# Fitting a minibinder to a flavin reductase-like protein

The starting design is a helical minibinder of 79 residues, set against the strands and loops of a flavin reductase-like domain-containing protein from Streptomycetaceae.

Target: MSWAPPVGAFVEPQLFRHILGHVPSPVTVVTAATATGPAGLVVGSFVSVSLEPPLVGIFIDEKSVSWPPMSEAGSFTVNILAHDQQELCARFAKSGAPGDTASKFAGLTWWESPHGNPVLPGTTAWLDCLVRQVQRLGDHFFAVAEVVGLGVDAARPPLVFHRGALHTVAPSDG

Starting design: MSEKIKKRKLLIKFKKLFQEEDVEGMIELVKKNPDLLPEAKKHYENVYKHMKKGLYAEYAKKKYLKVVEEFSKYVKEVE

Computed backbone of the complex, before any changes:
């Protein structure tokens, strides 16, 4: 294990990205009904923000072509991918053409959340959300949203992103 | 702007008014855009369906039952 630079040293961007890859993150697909049809994108930066009111947050790359129509719609569903859903992750991680949000849904089965957003089957959990605030933070947007519907299938372990690869979790021995 | 995109934008506007509990705005939007009525019905009927049971049910009842009841009176009047 290499020694990290002293505090206050220059932070090289590639090293920064490498170190952050050691933080395990969830794999979510954020989906919405938009003016151009259903839209979705992969989000790994999903956080709990508040319990009362029930708020969550997502970070979106400012260059995302999928986010603008979802932002205009003002609501989305967060789909927490399960351990066996690597193909859903790959499907929604592709870059699409601006204005063509629906092609990622071709041949896919999904159902409607209470507020009409796509819910992907087989996930560990889903959260139906109303956007409350969006702000720019560096090269990302941070969207804070109020959770207004949710569901869970506790029998399905989550998909996890760590060090550039997809993994699952196993129960501890016991 | 295509006619399909225009209809979806109107539905999004309806959903935002619903979420704001602005029944007068919802009615005005549908009066100006009668073709929106079938999708507007689908939206409040779907929310109403989720009021019956599940993790969402108590929140939906508390927040949206009055909106659903008031707007449904308008829908019955014009159908």
């Amino acid at each position: 294990m290499s020694w990290a630079p002293p505090v206050g040293a220059f932070v090289e961007p590639q090293l920064f990205r490498h170190i952050l890859g050691h933080v395990p993150s969830p794999v979510t697909v954020v989906t919405a009904a938009t003016a151009t049809g259903p839209a979705g994108l992969v989000v790994g930066s999903f956080v709990s923000v508040s319990l009362e009111p029930p708020l969550v947050g997502i970070f979106i790359d400012e260059k995302s072509v999928s986010w603008p129509p979802m932002s205009e719609a003002g609501s989305f569903t967060v789909n927490i991918l399960a351990h066996d859903q690597q193909e859903l992750c790959a499907r929604f991680a592709k870059s699409g053409a601006p204005g063509d949000t629906a092609s990622k849904f071709a041949g896919l089965t999904w159902w409607e959340s209470p507020h009409g957003n796509p819910v992907l089957p087989g996930t560990t959990a889903w959260l139906d959300c109303l956007v409350r605030q969006v702000q720019r933070l560096g090269d990302h947007f941070f969207a804070v949203a109020e959770v207004v519907g949710l569901g869970v299938d506790a029998a399905r372990p989550p998909l996890v992103f760590h060090r550039g690869a997809l993994h699952t979790v196993a129960p501890s021995d016991g | 702007m295509s006619e399909k995109i225009k209809k979806r934008k109107l539905l999004i506007k309806f959903k935002k008014l619903f979420q704001e509990e602005d029944v007068e705005g919802m009615i005005e939007l549908v009066k100006k855009n009668p073709d929106l009525l079938p999708e507007a019905k689908k939206h409040y009927e779907n929310v109403y369906k989720h009021m019956k049971k599940g993790l969402y049910a108590e929140y939906a009842k508390k927040k949206y039952l009055k909106v659903v009841e008031e707007f449904s009176k308008y829908v019955k009047e014009v159908e």

The binder's first helix lies across the target's T34–G37 loop and reaches E72 and A73. Its third helix meets target S113–H115, while the following loop and fourth helix cover target V148–L150. Every structure and change in binding here is computed rather than measured. Each design is compared with the parent sequence, the best one so far.

## Design 1

Binder I12 rests against target T34, A35 and A73, and binder Y64 against target H115. What does I12->N + Y64->L do to engagement? It is predicted to weaken greatly. The binder cannot be placed reliably, perhaps because polar asparagine suits the alanine patch poorly or leucine cannot replace the ring.

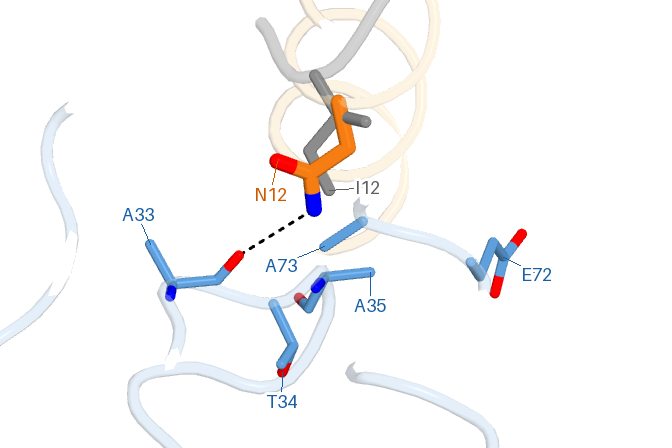
I12->N beside target A33–A35, E72 and A73, with the old side chain gray, the new one orange and the target's residues blue. Each close-up shows one of several predicted models, with close polar atoms joined by dashes; the discussion ignores those that don't recur across predictions.

## Design 2

Binder R8 touches target A35 and G37, Q19 meets target L130, and H50 meets target P114. Is R8->F + Q19->N + H50->N harmful or helpful? Very harmful, by prediction. No trustworthy arrangement emerges, so the contacts cannot show which swap is responsible.

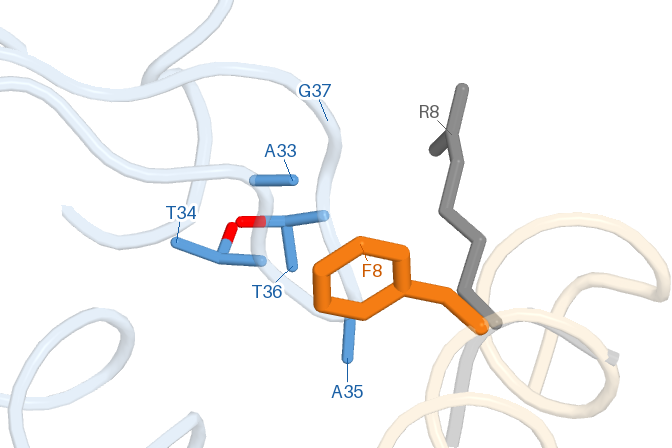
R8->F, overlaid on the parent's pose, near target A33–G37.

## Design 3

Binder I5 grazes target A35 and T36, and L55 meets target L150. Binder Y56 covers target P114, V148 and G149 and hydrogen-bonds to H115. Does I5->V + L55->V + Y56->N make a better binder? No, it is expected to be poorer. Both valines keep similar contacts, but N56 only brushes target P54, V147 and L150. Losing the ring plausibly outweighs a new salt bridge from binder K63 to target E146.

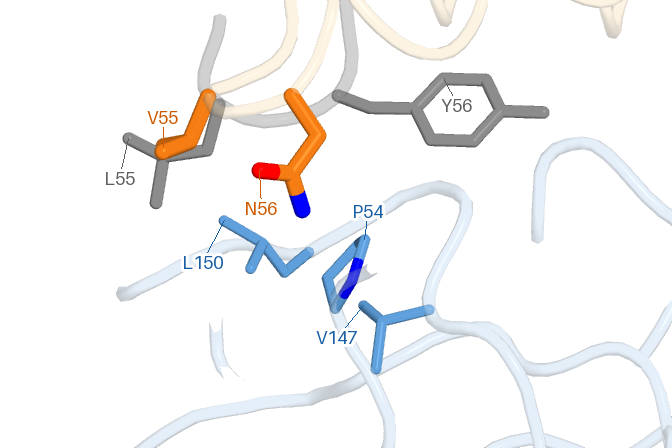
Y56->N + L55->V near target P54, V147 and L150, with the old binder overlaid on the new pose.

## Design 4

Binder I5 and K15 only skim the target, whereas N46 hydrogen-bonds to the backbone of target S113 and P114. Is I5->E + K15->S + N46->L worse at binding? Yes, much worse in the prediction, with no dependable placement. Leucine's side chain cannot make those hydrogen bonds, which may contribute.

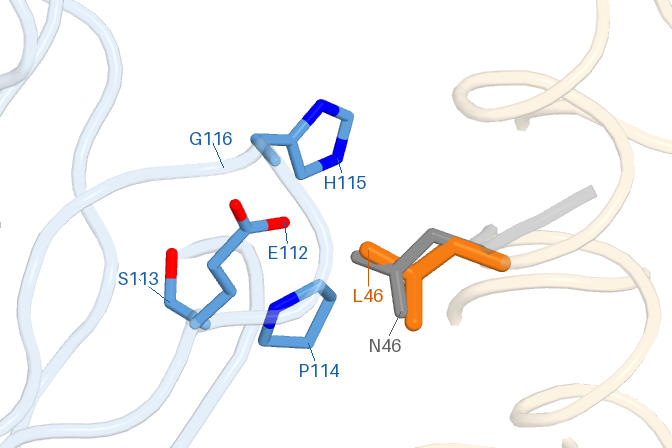
N46->L, overlaid on the parent's pose, beside target E112–G116.

## Design 5

Binder N46 holds that same backbone, and Y59 leans on target V148. How does N46->T + Y59->A affect engagement? It is predicted to weaken. T46 scarcely reaches target S113 and P114, A59 makes no lasting contact, and binder L55 leaves target L150. Both replacements may simply be too short.

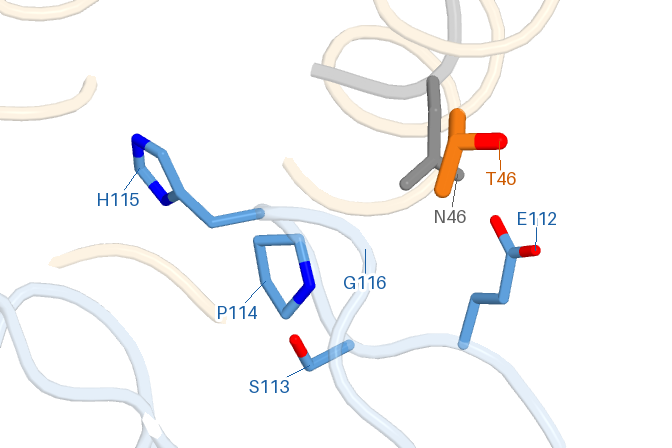
N46->T beside target E112–G116.

## Design 6

Binder N46, H50 and Y64 all contact the target's S113–H115 stretch. Does N46->F + H50->F + Y64->T help or harm? It harms predicted binding badly. The binder's position becomes uncertain, possibly because so much changes around one short segment.

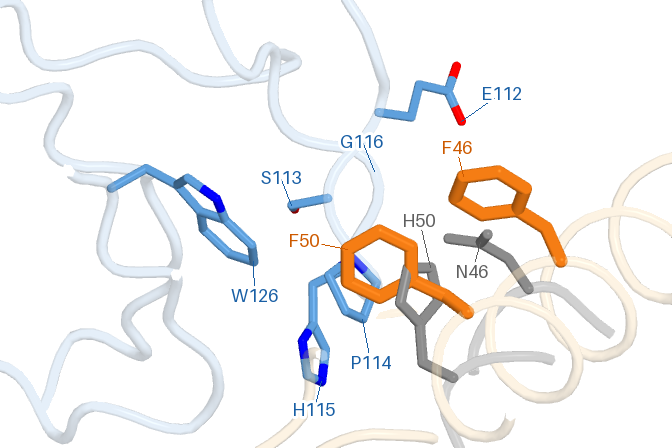
N46->F + H50->F near target E112–G116 and W126.

## Design 7

Binder Q19 touches target L130, H43 touches target H115, and binder A57 has no regular partner. Is Q19->R + H43->F + A57->L a better binder? Yes, it is predicted to be far better, and it becomes the parent sequence.

R19 keeps target L130, adds G74 and hydrogen-bonds to the A73 backbone. Binder F43 stays against target H115. Binder L57 nestles among target P54, V147, V148 and L150, pairing its backbone with that of V148. Filling this hydrophobic patch is a likely benefit, though no swap is tested alone.

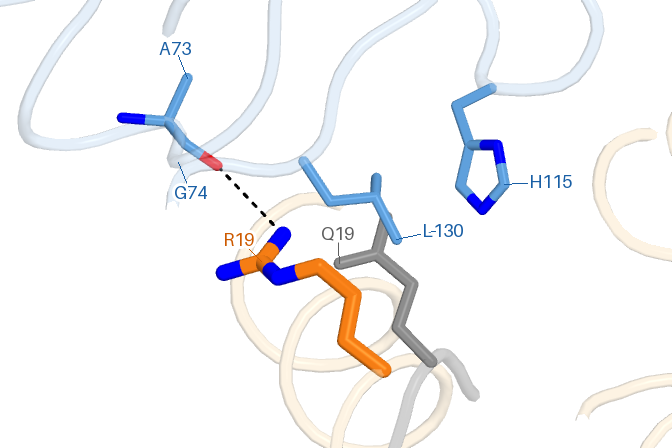
Q19->R with target A73, G74, H115 and L130.

## Design 8

Binder H50 now hydrogen-bonds to the target's E112 backbone and touches S113 and P114, while binder K52 has no stable contact. Is H50->F + K52->N worse at binding? No, it is predicted to be better, and both swaps carry forward. F50 gives up the hydrogen bond but adds target W111, and binder N52 stays unengaged. The added aromatic packing probably pays for the lost bond.

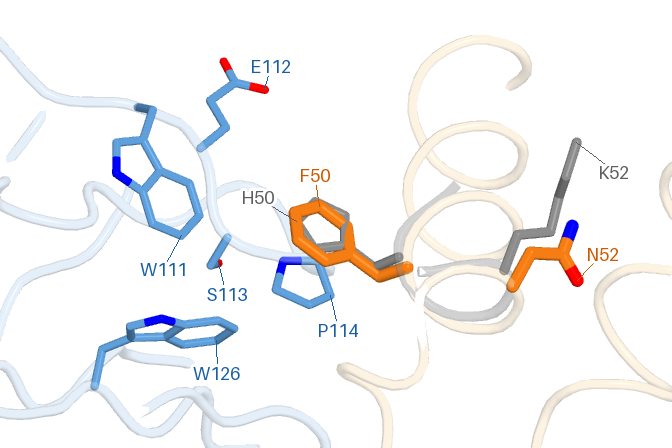
H50->F + K52->N with target W111–P114 and W126.

## Design 9

Binder I12 still sits on target T34, A35 and A73, and Y59 now lies against target P53, P54 and E146. What follows from I12->S + Y59->N? Much weaker predicted engagement, and no reliable placement. Small polar residues presumably strip packing from both patches.

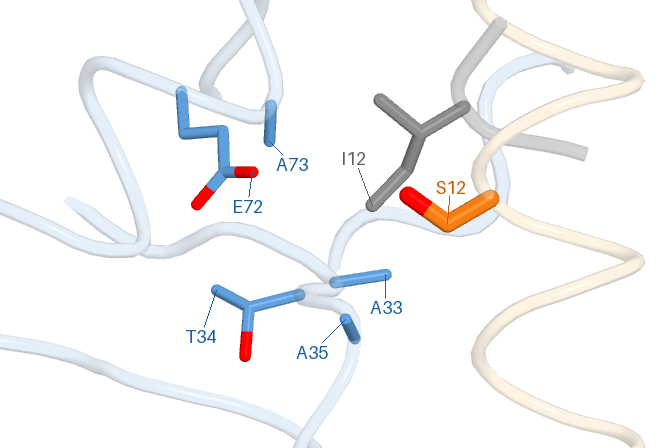
I12->S near target A33–A35, E72 and A73.

## Design 10

Binder R19 bonds to target A73, while binder F43 and Y56 both touch target H115, the tyrosine also through a hydrogen bond. Is R19->A + F43->A + Y56->F helpful or harmful? Severely harmful, as modelled. A19 keeps only target L130, F56 only target P114, and binder A43 disengages. The lost hydrogen bonds and thinner cover over the histidine are likely causes.

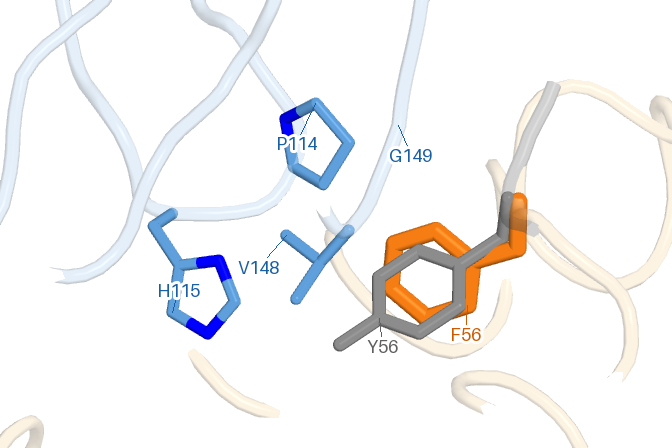
Y56->F with target P114, H115, V148 and G149.

## Design 11

Binder L55 pairs backbones with target L150, Y56 spans target P114, H115 and V148, and binder A60 touches target V148. Does L55->D + Y56->R + A60->E improve the binder? No, predicted binding is far poorer. D55 detaches, R56 touches target V148 and bonds to its backbone, and E60 lands near target E146. Charges probably suit this largely nonpolar surface poorly, especially with glutamate facing glutamate.

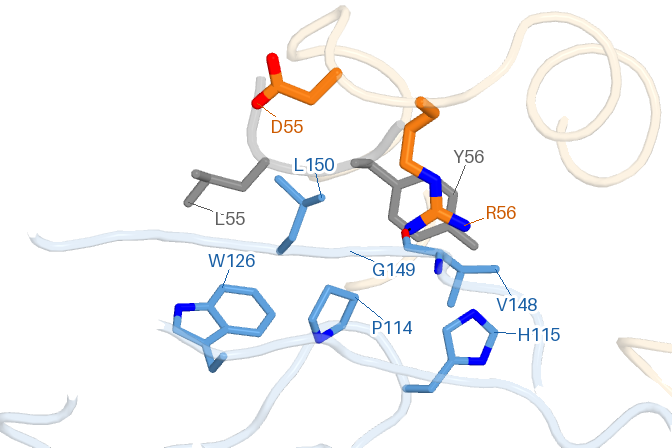
Y56->R + L55->D near target P114, H115, W126 and V148–L150.

## Design 12

Binder R19 reaches target A73, G74 and L130, and F50 covers target W111, S113 and P114. Does R19->N + F50->H bind worse? Yes, according to the prediction. N19 keeps target L130 and bonds to H115 instead of A73, while binder H50 trades target W111 for the E112 backbone. This fits a preference for phenylalanine at position 50, though N19 may share the blame.

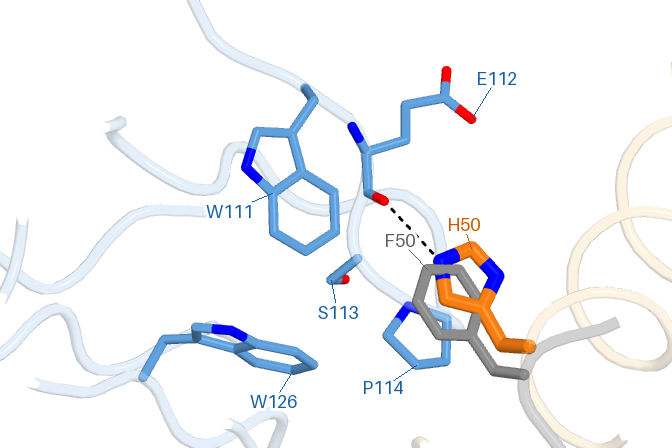
F50->H with target W111–P114 and W126.

## Design 13

Binder R19 and Y56 hydrogen-bond to target A73 and H115, respectively. What does R19->N + Y56->W mean for engagement? About no predicted change, so the parent sequence stays. N19 bonds to target H115 and, through backbone, R132. Binder W56 covers target P114, V148 and G149 and bonds to D128. These gains may offset the losses, which include binder N46's hydrogen bonds.

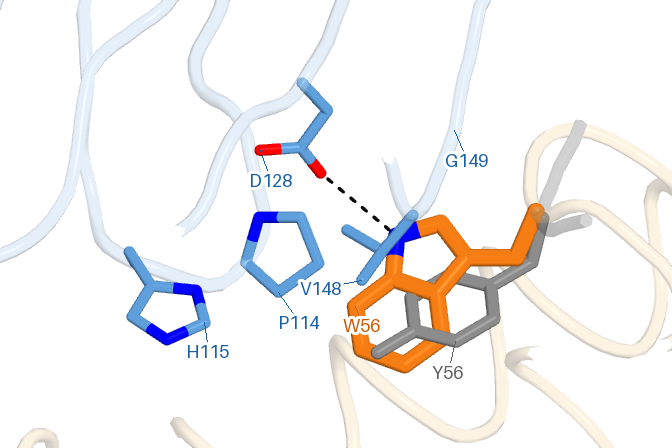
Y56->W with target P114, H115, D128, V148 and G149.

## Design 14

Binder K13 has no consistent partner, R19 holds target A73, and Y59 meets target P53, P54 and E146. Is K13->E + R19->Q + Y59->E harmful or helpful? It is predicted to be very harmful. Neither glutamate engages, Q19 bonds to target H115, and binder Y56 loses that histidine. Removing the ring from the target's prolines may be part of the cost.

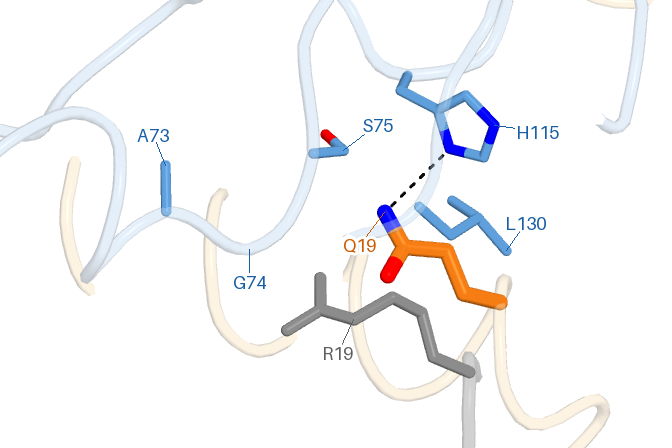
R19->Q near target A73–S75, H115 and L130.

## Design 15

Binder Y56 bonds to target H115, and Y59 reaches target E146 alongside the prolines. Is Y56->W + Y59->F the better binder? No, it is computed to be far poorer. W56 retains target P114 and V148 but loses H115, and F59 retains target P53 and P54 but loses E146. Tryptophan is tolerated in design 13, so the difference may lie in binder Y59's missing hydroxyl or the absence of that design's compensating bonds.

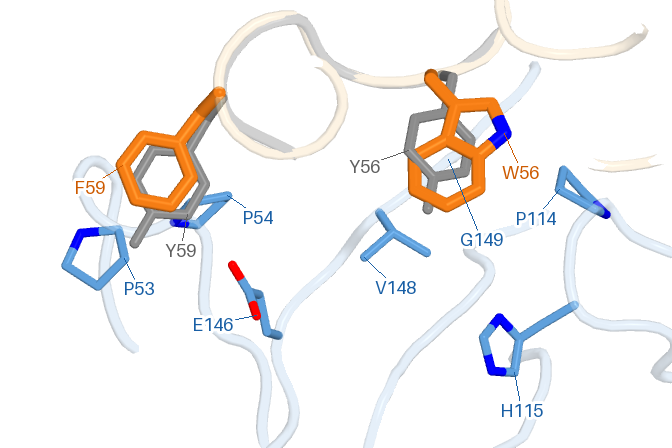
Y56->W + Y59->F with target P53, P54, P114, H115, E146, V148 and G149.

## Design 16

Binder F18 and F43 both touch target H115, and L55 pairs with target L150. Is F18->Y + F43->I + L55->F worse at binding? Yes, by a large predicted margin. Y18 keeps its contact, and F55 keeps its pairing and adds target W126, but I43 only grazes target P114. Binder N46 and Y56 lose their bonds to target S113–H115, suggesting a looser grip there.

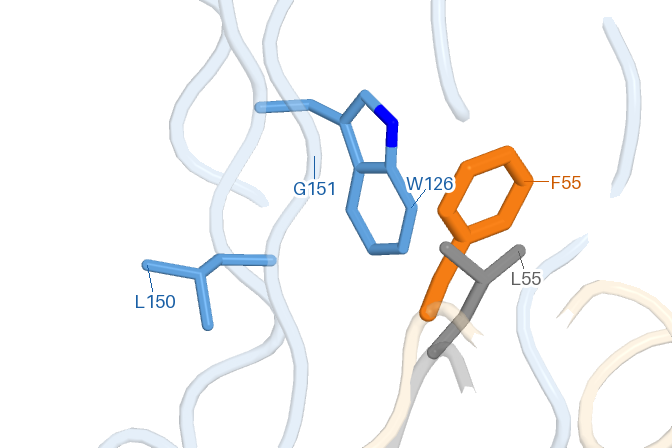
L55->F beside target W126, L150 and G151.

## Design 17

Binder V47 touches target H115, while binder E21 and K53 make no persistent contact. How does E21->Q + V47->I + K53->M change engagement? It is predicted to strengthen, and all three swaps are kept. I47 still meets target H115, and the other two remain unengaged. Isoleucine may fit more snugly, but the contacts do not explain the gain.

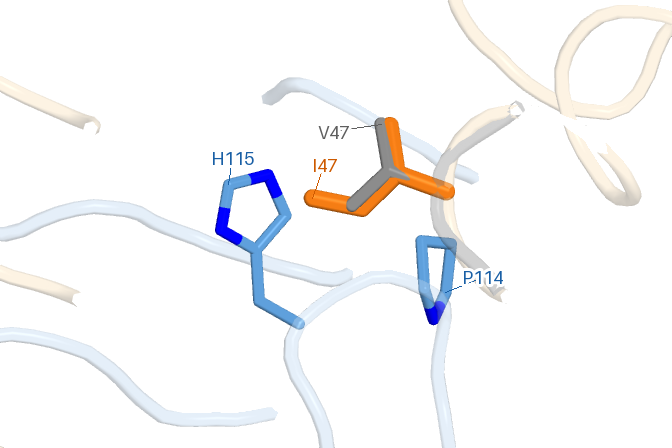
V47->I beside target P114 and H115.

## What this target wants

Design 17 is the overall best, predicted to bind far better than the start. It carries Q19->R + E21->Q + H43->F + V47->I + H50->F + K52->N + K53->M + A57->L.

Final design: MSEKIKKRKLLIKFKKLFREQDVEGMIELVKKNPDLLPEAKKFYENIYKFMNMGLYLEYAKKKYLKVVEEFSKYVKEVE

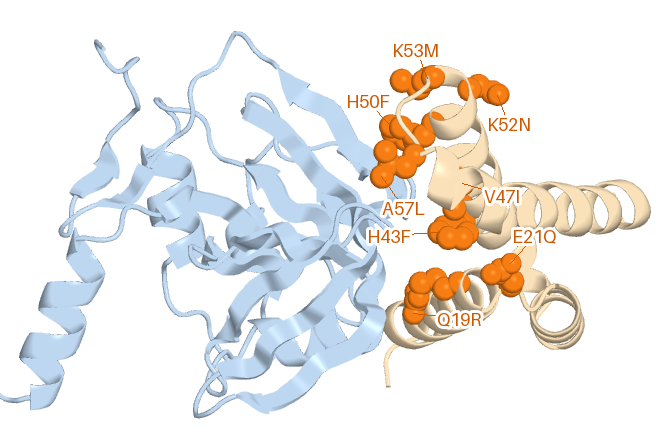
The whole final complex, with the target pale blue, the binder pale orange and side chains that differ from the start as orange spheres.

Because the swaps come in groups, preferences at single positions are inferences. The predictions favor surrounding target H115 with hydrophobic side chains, here binder F18, F43 and I47, plus Y56, which both packs and hydrogen-bonds. Nearby, they favor binder F50 against target W111 and P114, and N46 bonding to the target's backbone, although design 13 manages without those bonds.

Along target V147–L150, they favor backbone pairing from binder positions 55 and 57, leucine filling the patch at 57, and a small, uncharged A60. Elsewhere they favor binder Y59 against the target's prolines, a nonpolar I12 over target A35 and A73, and a long hydrogen-bond donor, R19, reaching the target's A73 backbone.

They disfavor combinations that put small or polar non-aromatic residues at binder positions 12, 56 or 59, remove the ring at 43, replace N46, or add charges around 55–60, particularly an acid beside target E146.